# Designing a nanobody against a DUF3024 domain-containing protein

Target, a DUF3024 domain-containing protein from Vibrionaceae: MTFSIEEKSDYEVAIKKLLENRAERAKSNGVDLGYRFKRHSIEIFECHPSELHEAGYFEFKVAKVTFVKTKQHWNIYRITGNLKWVSYRRCPGVVALNDALTVIEQDEDRLFWGVAC

Starting nanobody: QVQLQESGGGLVQAGGSLRLSCVASGRISSNTIMVWFRQAPGKERKFVAAILGNLVELAESVKGRFTISRDNAKNTVHLQMNSLKPEDTAVYYCHSYDLGTKEQYWGKGTQVTVSS

The two are predicted to dock like this:
């Protein structure tokens, strides 16, 4: 199952605002920011252009947020070295998507983003 | 002027494990992408794994089997290789790319041989 068209439209407003808040830092390093929907999750990533990579870029997974219907809240995940998503221990879950995105954007523990401020 | 030194290669049976290390002569900054490439005999060099800060990417062929990590105190990047297959046989090269300076450096490579 996946998000409805209406749900995606609402969530995209919030996601794009987060990406805009970080866009200048990314652009100054030649980095593009992106997101994708997968089932009931939103994955956020950095794209770093590189001629050495077959795809022409490295894609670094920054964060994942997953909506849990039974609990009506969002789980927040960070990536590990084997590409496993693990719960973000400081703030594993929140009720509102905007609150999850704020946690990721602020990055208090410097665990989500590759591009420094 | 960064020098990269790979170690940890060797001969191992299929299904086995190896841990590669890449030590940098200077500090690996948070703005440096550290990459493992590999090159099998007669083949083109291919991307294996990359790390930038806490962020990682793995080639599809190694997902679930390899883990990349870094130790900033020791200026070292590791590639833990599990469930090795003969197809993983190659010279493994460490590469650094500084996002700020655009400087790039290569190590000399370390041989990994996986026997069936």

The site centers on the target strand carrying Phe58, Glu59 and Phe60, with His48 and the loop bearing Leu52 and His53 nearby. Target Gly81, Leu83 and the loop around Gly114 also meet the binder, which uses CDR2, part of CDR1 and several framework residues.

All structures and binding outcomes here are computed, not measured. Numbering is sequential along each chain, not by an antibody scheme. Each variant carries binder mutations made on the incumbent, the best design so far.

## Glu57→Tyr/Leu99→Met

Should Glu57→Tyr/Leu99→Met be considered a gain-of-binding variant? No, it is predicted to lose binding heavily.

In the incumbent, CDR2 Glu57 hydrogen-bonds to target His53 and the backbone of Glu59, and lies against Phe58, Glu59 and Phe60. CDR3 Leu99 only grazes target Asn29 and His48. The variant finds no reliable placement. Losing the well-connected glutamate is the likelier cause, though the mutations are not separated.

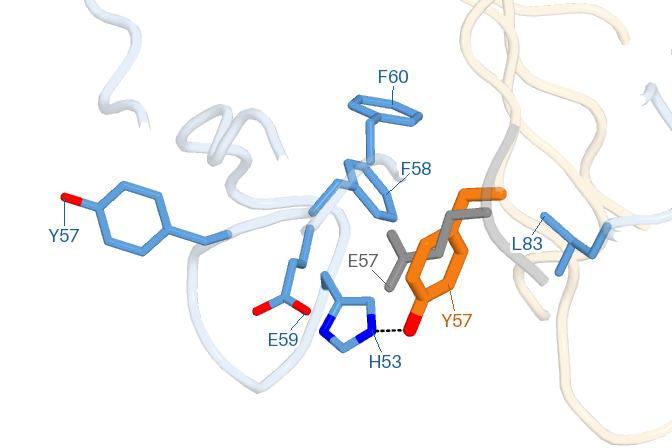
Glu57→Tyr near target His53, Phe58, Glu59 and Phe60, with the old side chain gray, the new one orange and target residues blue. Here and below, any dashes link polar atoms that lie close in one sampled model; some don't hold up in repeat predictions, and the text doesn't count them.

## Glu57→Arg

Does binding survive Glu57→Arg intact? No, it is predicted to weaken sharply.

This mutation alone leaves the complex without a dependable pose. Arginine is longer, oppositely charged and a hydrogen-bond donor, so it probably cannot replace a carboxylate beside target His53.

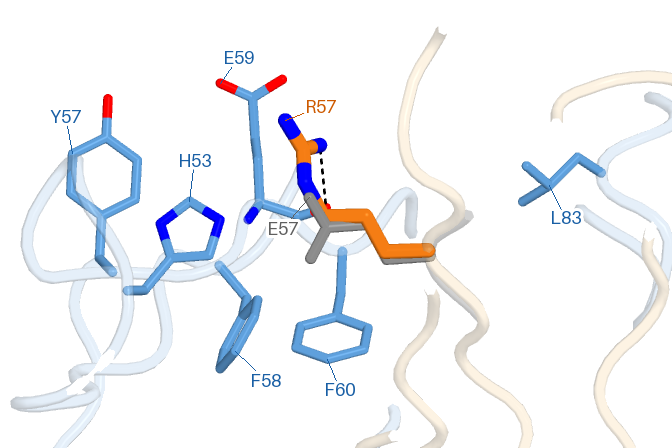
Glu57→Arg beside target His53, Phe58, Glu59 and Phe60.

## Leu52→Lys/Glu57→Pro/Leu99→Arg

How would binding shift if the binder took on Leu52→Lys/Glu57→Pro/Leu99→Arg? It would likely weaken a great deal.

The binder's CDR2 Leu52 rests on target Phe60 and Gly114, a poor setting for a charge. Proline at 57 lacks both a carboxylate and a backbone NH, while Arg99 adds charge at the periphery. No clear pose emerges to apportion the damage.

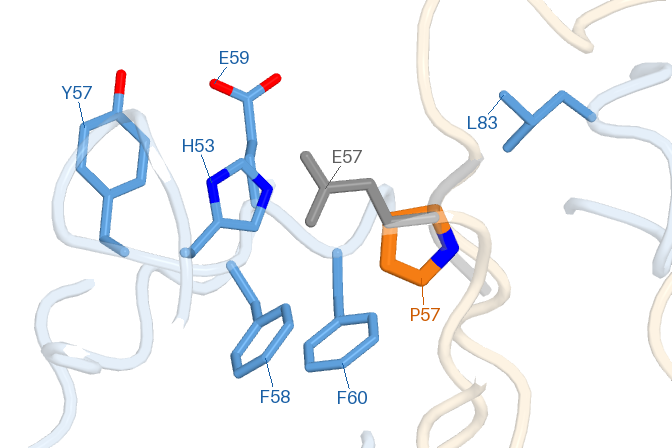
Glu57→Pro near target His53, Glu59 and Phe60, with the variant overlaid on the incumbent's pose.

## Leu55→Met/Val56→Ser/Glu57→Phe

Compare Leu55→Met/Val56→Ser/Glu57→Phe with the incumbent: which binds more tightly? The incumbent, by a wide predicted margin.

In CDR2, Leu55 touches target Phe60, Val62, Trp113 and Gly114, while Val56 covers Gly81 and Leu83. Serine gives up nonpolar surface, and phenylalanine's ring cannot replace the glutamate's hydrogen bonding. Either might explain why the variant fails to dock convincingly.

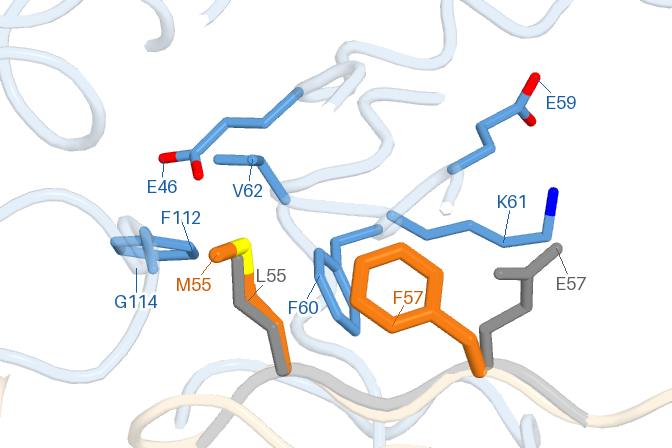
Leu55→Met and Glu57→Phe near target Glu59, Phe60 and Val62, overlaid on the incumbent's pose.

## Ser30→Glu/Asn31→Tyr/Glu57→Thr

Would Ser30→Glu/Asn31→Tyr/Glu57→Thr be a gain or a loss for binding? A predicted loss.

In CDR1, position 30 loses its faint contact with target Gly114 and Ala116, while Tyr31 gains packing on Val115. Thr57 keeps the contacts along the target strand, including the Glu59 backbone bond, but not the bond to His53. That missing link may outweigh the new packing.

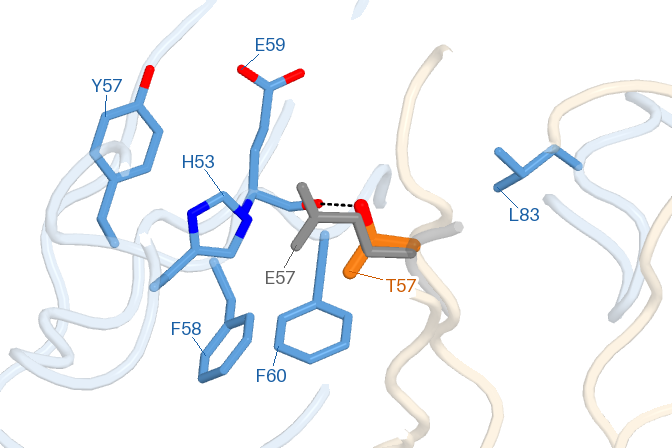
Glu57→Thr alongside target His53, Phe58, Glu59 and Phe60.

## Ile51→Asn/Asn54→Ser

Does Ile51→Asn/Asn54→Ser weaken the interaction? Yes, the prediction is weaker.

CDR2 position 51 only brushes target Phe60 with either residue. Ser54 trades asparagine's bond to the target Arg110 backbone for one to Leu111, which it also lies against. Framework Trp106 loses target Leu52. These contacts do not clearly explain the decline, though polar Asn51 might unsettle the nanobody's own packing.

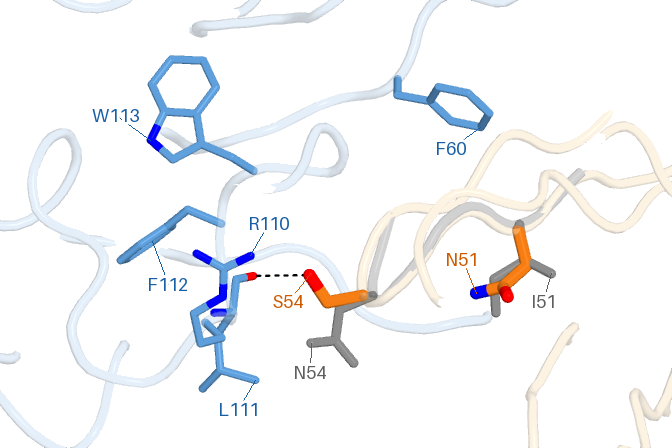
Asn54→Ser and Ile51→Asn with target Phe60, Arg110 and Leu111.

## Ala50→Pro/Glu57→Ser

Is Ala50→Pro/Glu57→Ser a gain-of-binding variant? No, it is expected to lose binding.

CDR2 Pro50 sits on target Phe58 and Phe60, as alanine does. Ser57 keeps the Glu59 backbone bond and Phe60 contact but loses His53 and Phe58, and binder Ile33 slips off Phe60. As with threonine, the loss coincides with a broken link to His53, although proline may contribute.

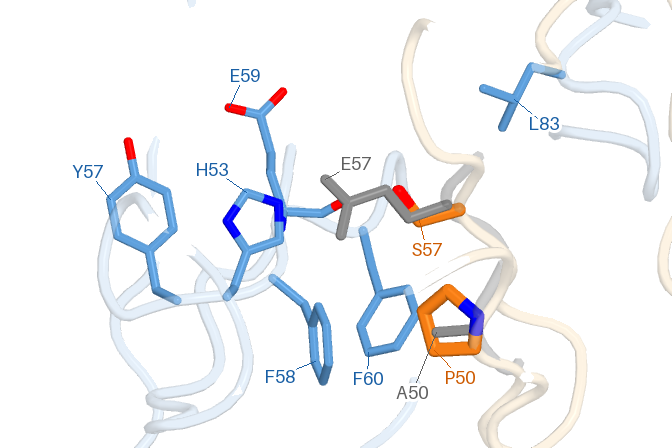
Glu57→Ser and Ala50→Pro near target His53, Phe58, Glu59 and Phe60.

## Leu52→Asp/Asn54→Glu/Glu57→Arg

Does binding survive Leu52→Asp/Asn54→Glu/Glu57→Arg intact? No, predicted binding falls steeply.

Aspartate replaces a leucine that covers target Phe60, and glutamate replaces the asparagine bonded to Arg110's backbone. The variant has no settled pose, but Arg57 does that alone, so little is learned about its companions.

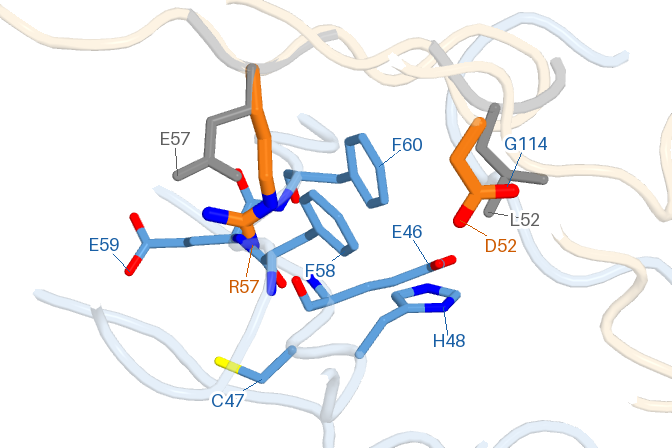
Glu57→Arg and Leu52→Asp near target Phe58, Glu59, Phe60 and Gly114, overlaid on the incumbent's pose.

## Asn54→Phe

How would binding shift with Asn54→Phe? It would probably strengthen.

The hydrogen bond to target Arg110's backbone gives way to packing on Leu111 and Phe112. Burying a ring against these nonpolar side chains plausibly pays better here, even though binder Leu55, Leu58 and Lys63 lose target Trp113, Asn82 and Leu83, respectively. This variant becomes the incumbent.

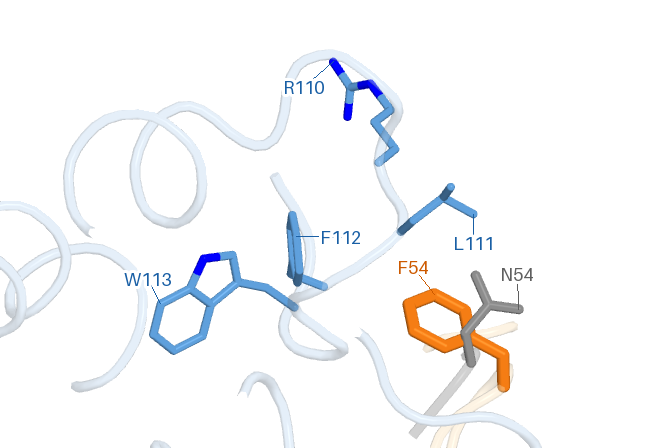
Asn54→Phe beside target Arg110, Leu111, Phe112 and Trp113.

## Tyr97→Gln/Leu99→Val

Which binds more tightly, Tyr97→Gln/Leu99→Val or the incumbent? The variant, according to the prediction.

In CDR3, Tyr97 has no consistent contact, whereas Gln97 lightly touches target Pro49, Ser50 and Phe58. Leu99 only skims target His48, but Val99 nestles against Asn29, His48 and Val115. Binder Lys102 also gains a bond to Asn29's backbone. The smaller pair may let the loop settle closer, and both mutations are carried forward.

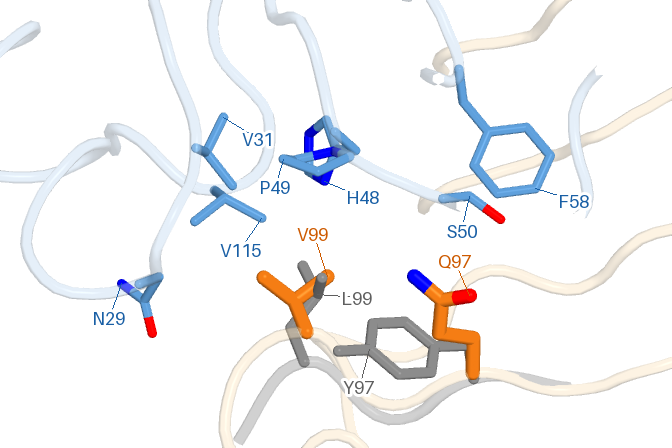
Leu99→Val and Tyr97→Gln among target Asn29, His48, Pro49, Phe58 and Val115.

## Ile33→Ser/Leu55→Val/Leu58→Phe

Would Ile33→Ser/Leu55→Val/Leu58→Phe be a gain or a loss? A large predicted loss.

CDR1 Ile33 spans target His48, Phe58 and Phe60, binder Leu55 touches Phe60, and CDR2 Leu58 meets Leu83. The variant cannot be placed reliably. Shrinking residues 33 and 55 could uncover the aromatic patch, though the bulkier residue 58 may share responsibility.

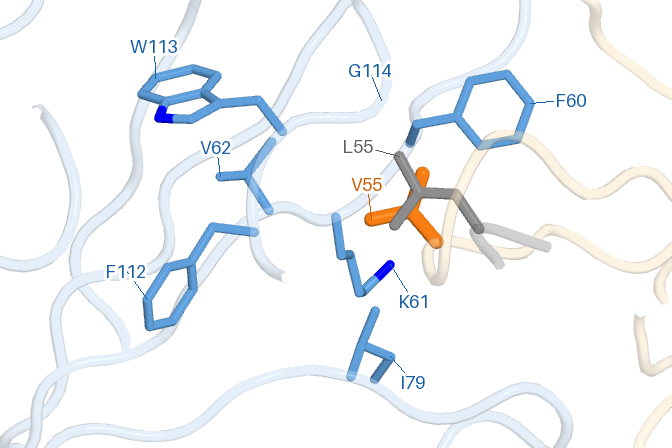
Leu55→Val near target Phe60, Lys61, Val62 and Ile79.

## Lys102→Arg

Does Lys102→Arg weaken the interaction? No, predicted binding is essentially unaffected.

CDR3 Arg102 keeps lysine's bond to the target Asn29 backbone, adds one to Gly30's and touches Pro49. Binder Gln97 also bonds to Pro49's backbone. These extra contacts bring no evident benefit, and the incumbent keeps lysine.

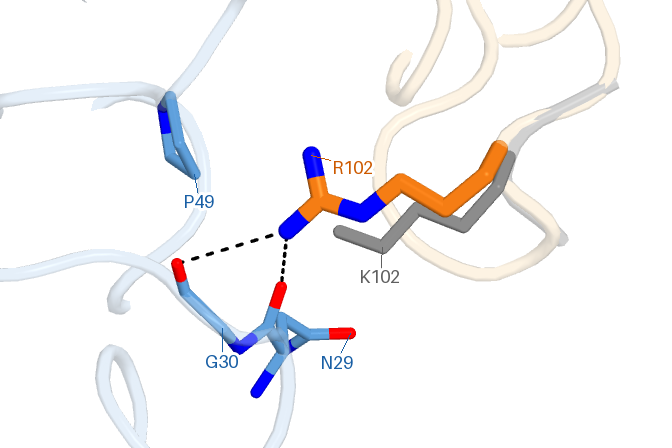
Lys102→Arg with target Asn29, Gly30 and Pro49.

## Leu55→Arg/Glu57→Asp/Gly100→Leu

Should Leu55→Arg/Glu57→Asp/Gly100→Leu be considered a gain-of-binding variant? Yes, it is predicted to gain binding.

Arg55 keeps leucine's contact with target Phe60 and adds a salt bridge to Glu46, a bond to Lys61's backbone and packing on Ile79. Asp57 packs less widely than glutamate but retains the bonds to target His53 and the Glu59 backbone. In CDR3, Leu100 leans on target Asn29 and Ala116, where glycine only grazed Asn29.

Elsewhere, binder Phe54 moves from target Leu111 to Ile79, Asn31 meets Val115, and Gln97 bonds to Pro49's backbone. Binder His95 loses target Leu52, and Phe47 loses a backbone bond to target Glu54. Added charge pairing and packing probably outweigh these losses, though no mutation can be credited alone. All three enter the incumbent.

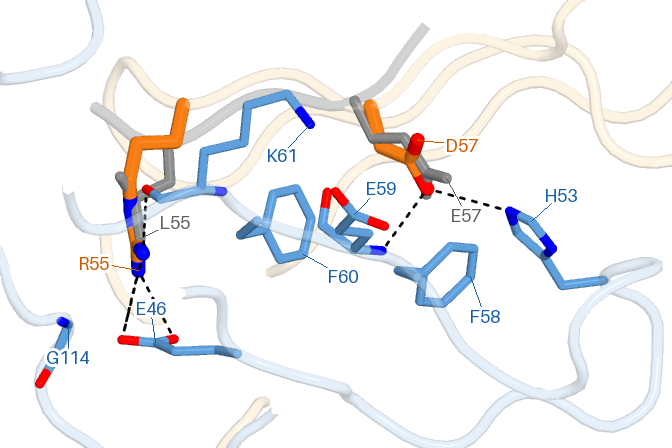
Leu55→Arg and Glu57→Asp with target Glu46, His53, Glu59, Phe60 and Lys61.

## Phe54→Ala

Does binding survive Phe54→Ala intact? Yes, it is predicted to remain about the same.

The ring's contact with target Ile79 disappears, and alanine only brushes Thr80 and Gly81. Phenylalanine's earlier benefit seems to depend on context: it has since left Leu111, and neighboring Arg55 now touches Ile79 as well. The incumbent retains Phe54.

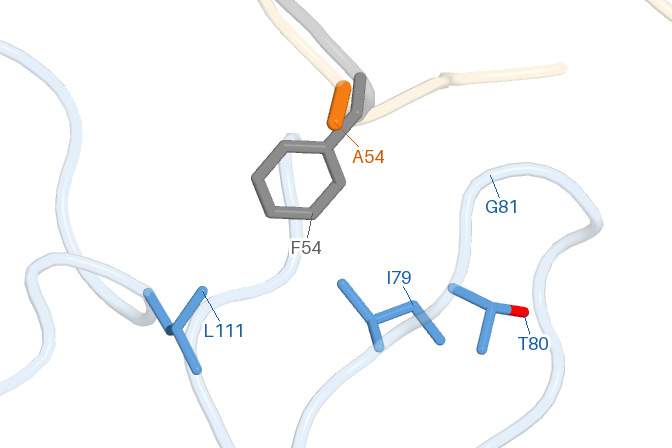
Phe54→Ala near target Ile79, Thr80, Gly81 and Leu111.

## Val35→Phe

How would binding shift if the binder took on Val35→Phe? It would likely weaken severely.

Both side chains at this CDR1 position contact target Phe58. With the ring, however, binder Ile33 loses target His48, Arg55 and Phe54 lose Ile79, and Phe54 returns to Leu111. The larger residue probably crowds a snug center and displaces the surrounding contacts.

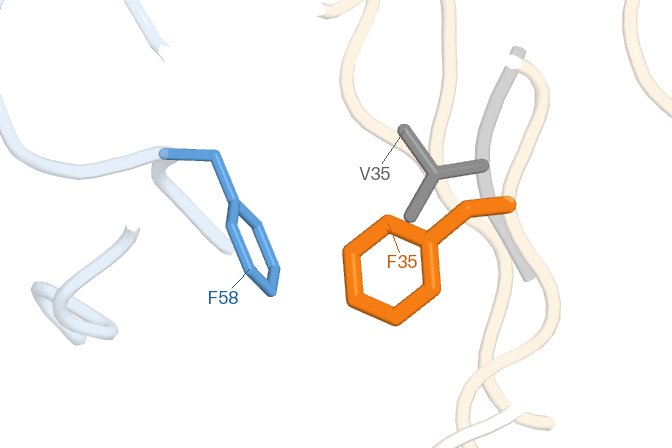
Val35→Phe against target Phe58.

## Ile33→Asn/Asp57→Asn/Leu58→Phe

Compare Ile33→Asn/Asp57→Asn/Leu58→Phe with the incumbent: which binds more tightly? The incumbent is predicted to, by far.

Asn33 keeps target Phe60 but loses His48 and Phe58. Neutral Asn57 keeps the Glu59 backbone bond but loses His53. Binder Phe58 meets target Leu83, as leucine does. Binder Phe54 shifts from Ile79 to Leu111, Gln97 loses its Pro49 bond, and His95 regains target Leu52. The losses at 33 and 57 are plausible causes, but neither is isolated.

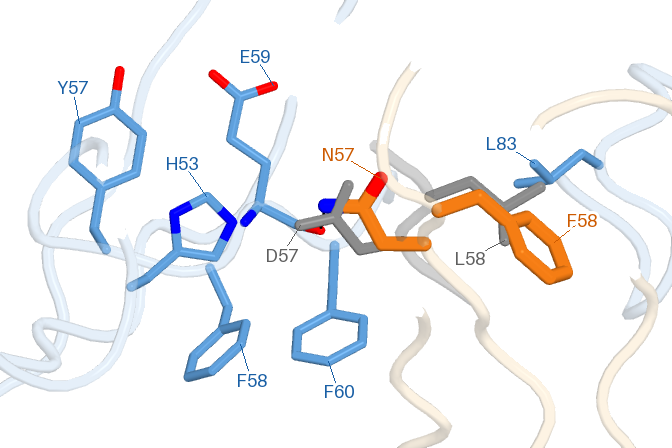
Asp57→Asn and Leu58→Phe near target His53, Glu59 and Leu83.

## The best design

The best design carries Asn54→Phe, Leu55→Arg, Glu57→Asp, Tyr97→Gln, Leu99→Val and Gly100→Leu. Its interface is confidently modelled, and its predicted binding is far better than the starting nanobody's.

Final sequence: QVQLQESGGGLVQAGGSLRLSCVASGRISSNTIMVWFRQAPGKERKFVAAILGFRVDLAESVKGRFTISRDNAKNTVHLQMNSLKPEDTAVYYCHSQDVLTKEQYWGKGTQVTVSS

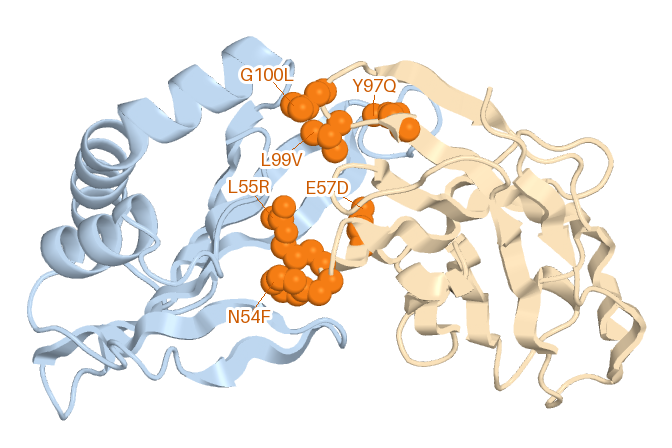
The whole final complex, with the target pale blue, the binder pale orange and side chains that differ from the start as orange spheres.

## What this target wants from a binder

The predictions favor close-fitting nonpolar cover for target Phe58 and Phe60, supplied by binder Ile33, Val35, Ala50 and Leu52. Framework Phe37, Phe47 and Trp106 extend it toward the target's Leu52 and His53, while binder Val56 and Leu58 cover target Leu83.

They also favor a carboxylate at binder position 57 that bonds to target His53. Every variant without one fares worse, although only arginine is tested alone. Arginine at 55, paired with target Glu46, belongs to a favored combination, as do Gln97 and Val99 near target Pro49 and His48, and Leu100 near Asn29 and Ala116. In the final setting, position 54 accepts phenylalanine or alanine, and before the last gain 102 accepts lysine or arginine.

The clearest things to avoid are aromatic bulk at binder position 35 and positive charge at 57. Polar residues at 33 and charges at 52 also look unfavorable, though that evidence comes only from combined mutations.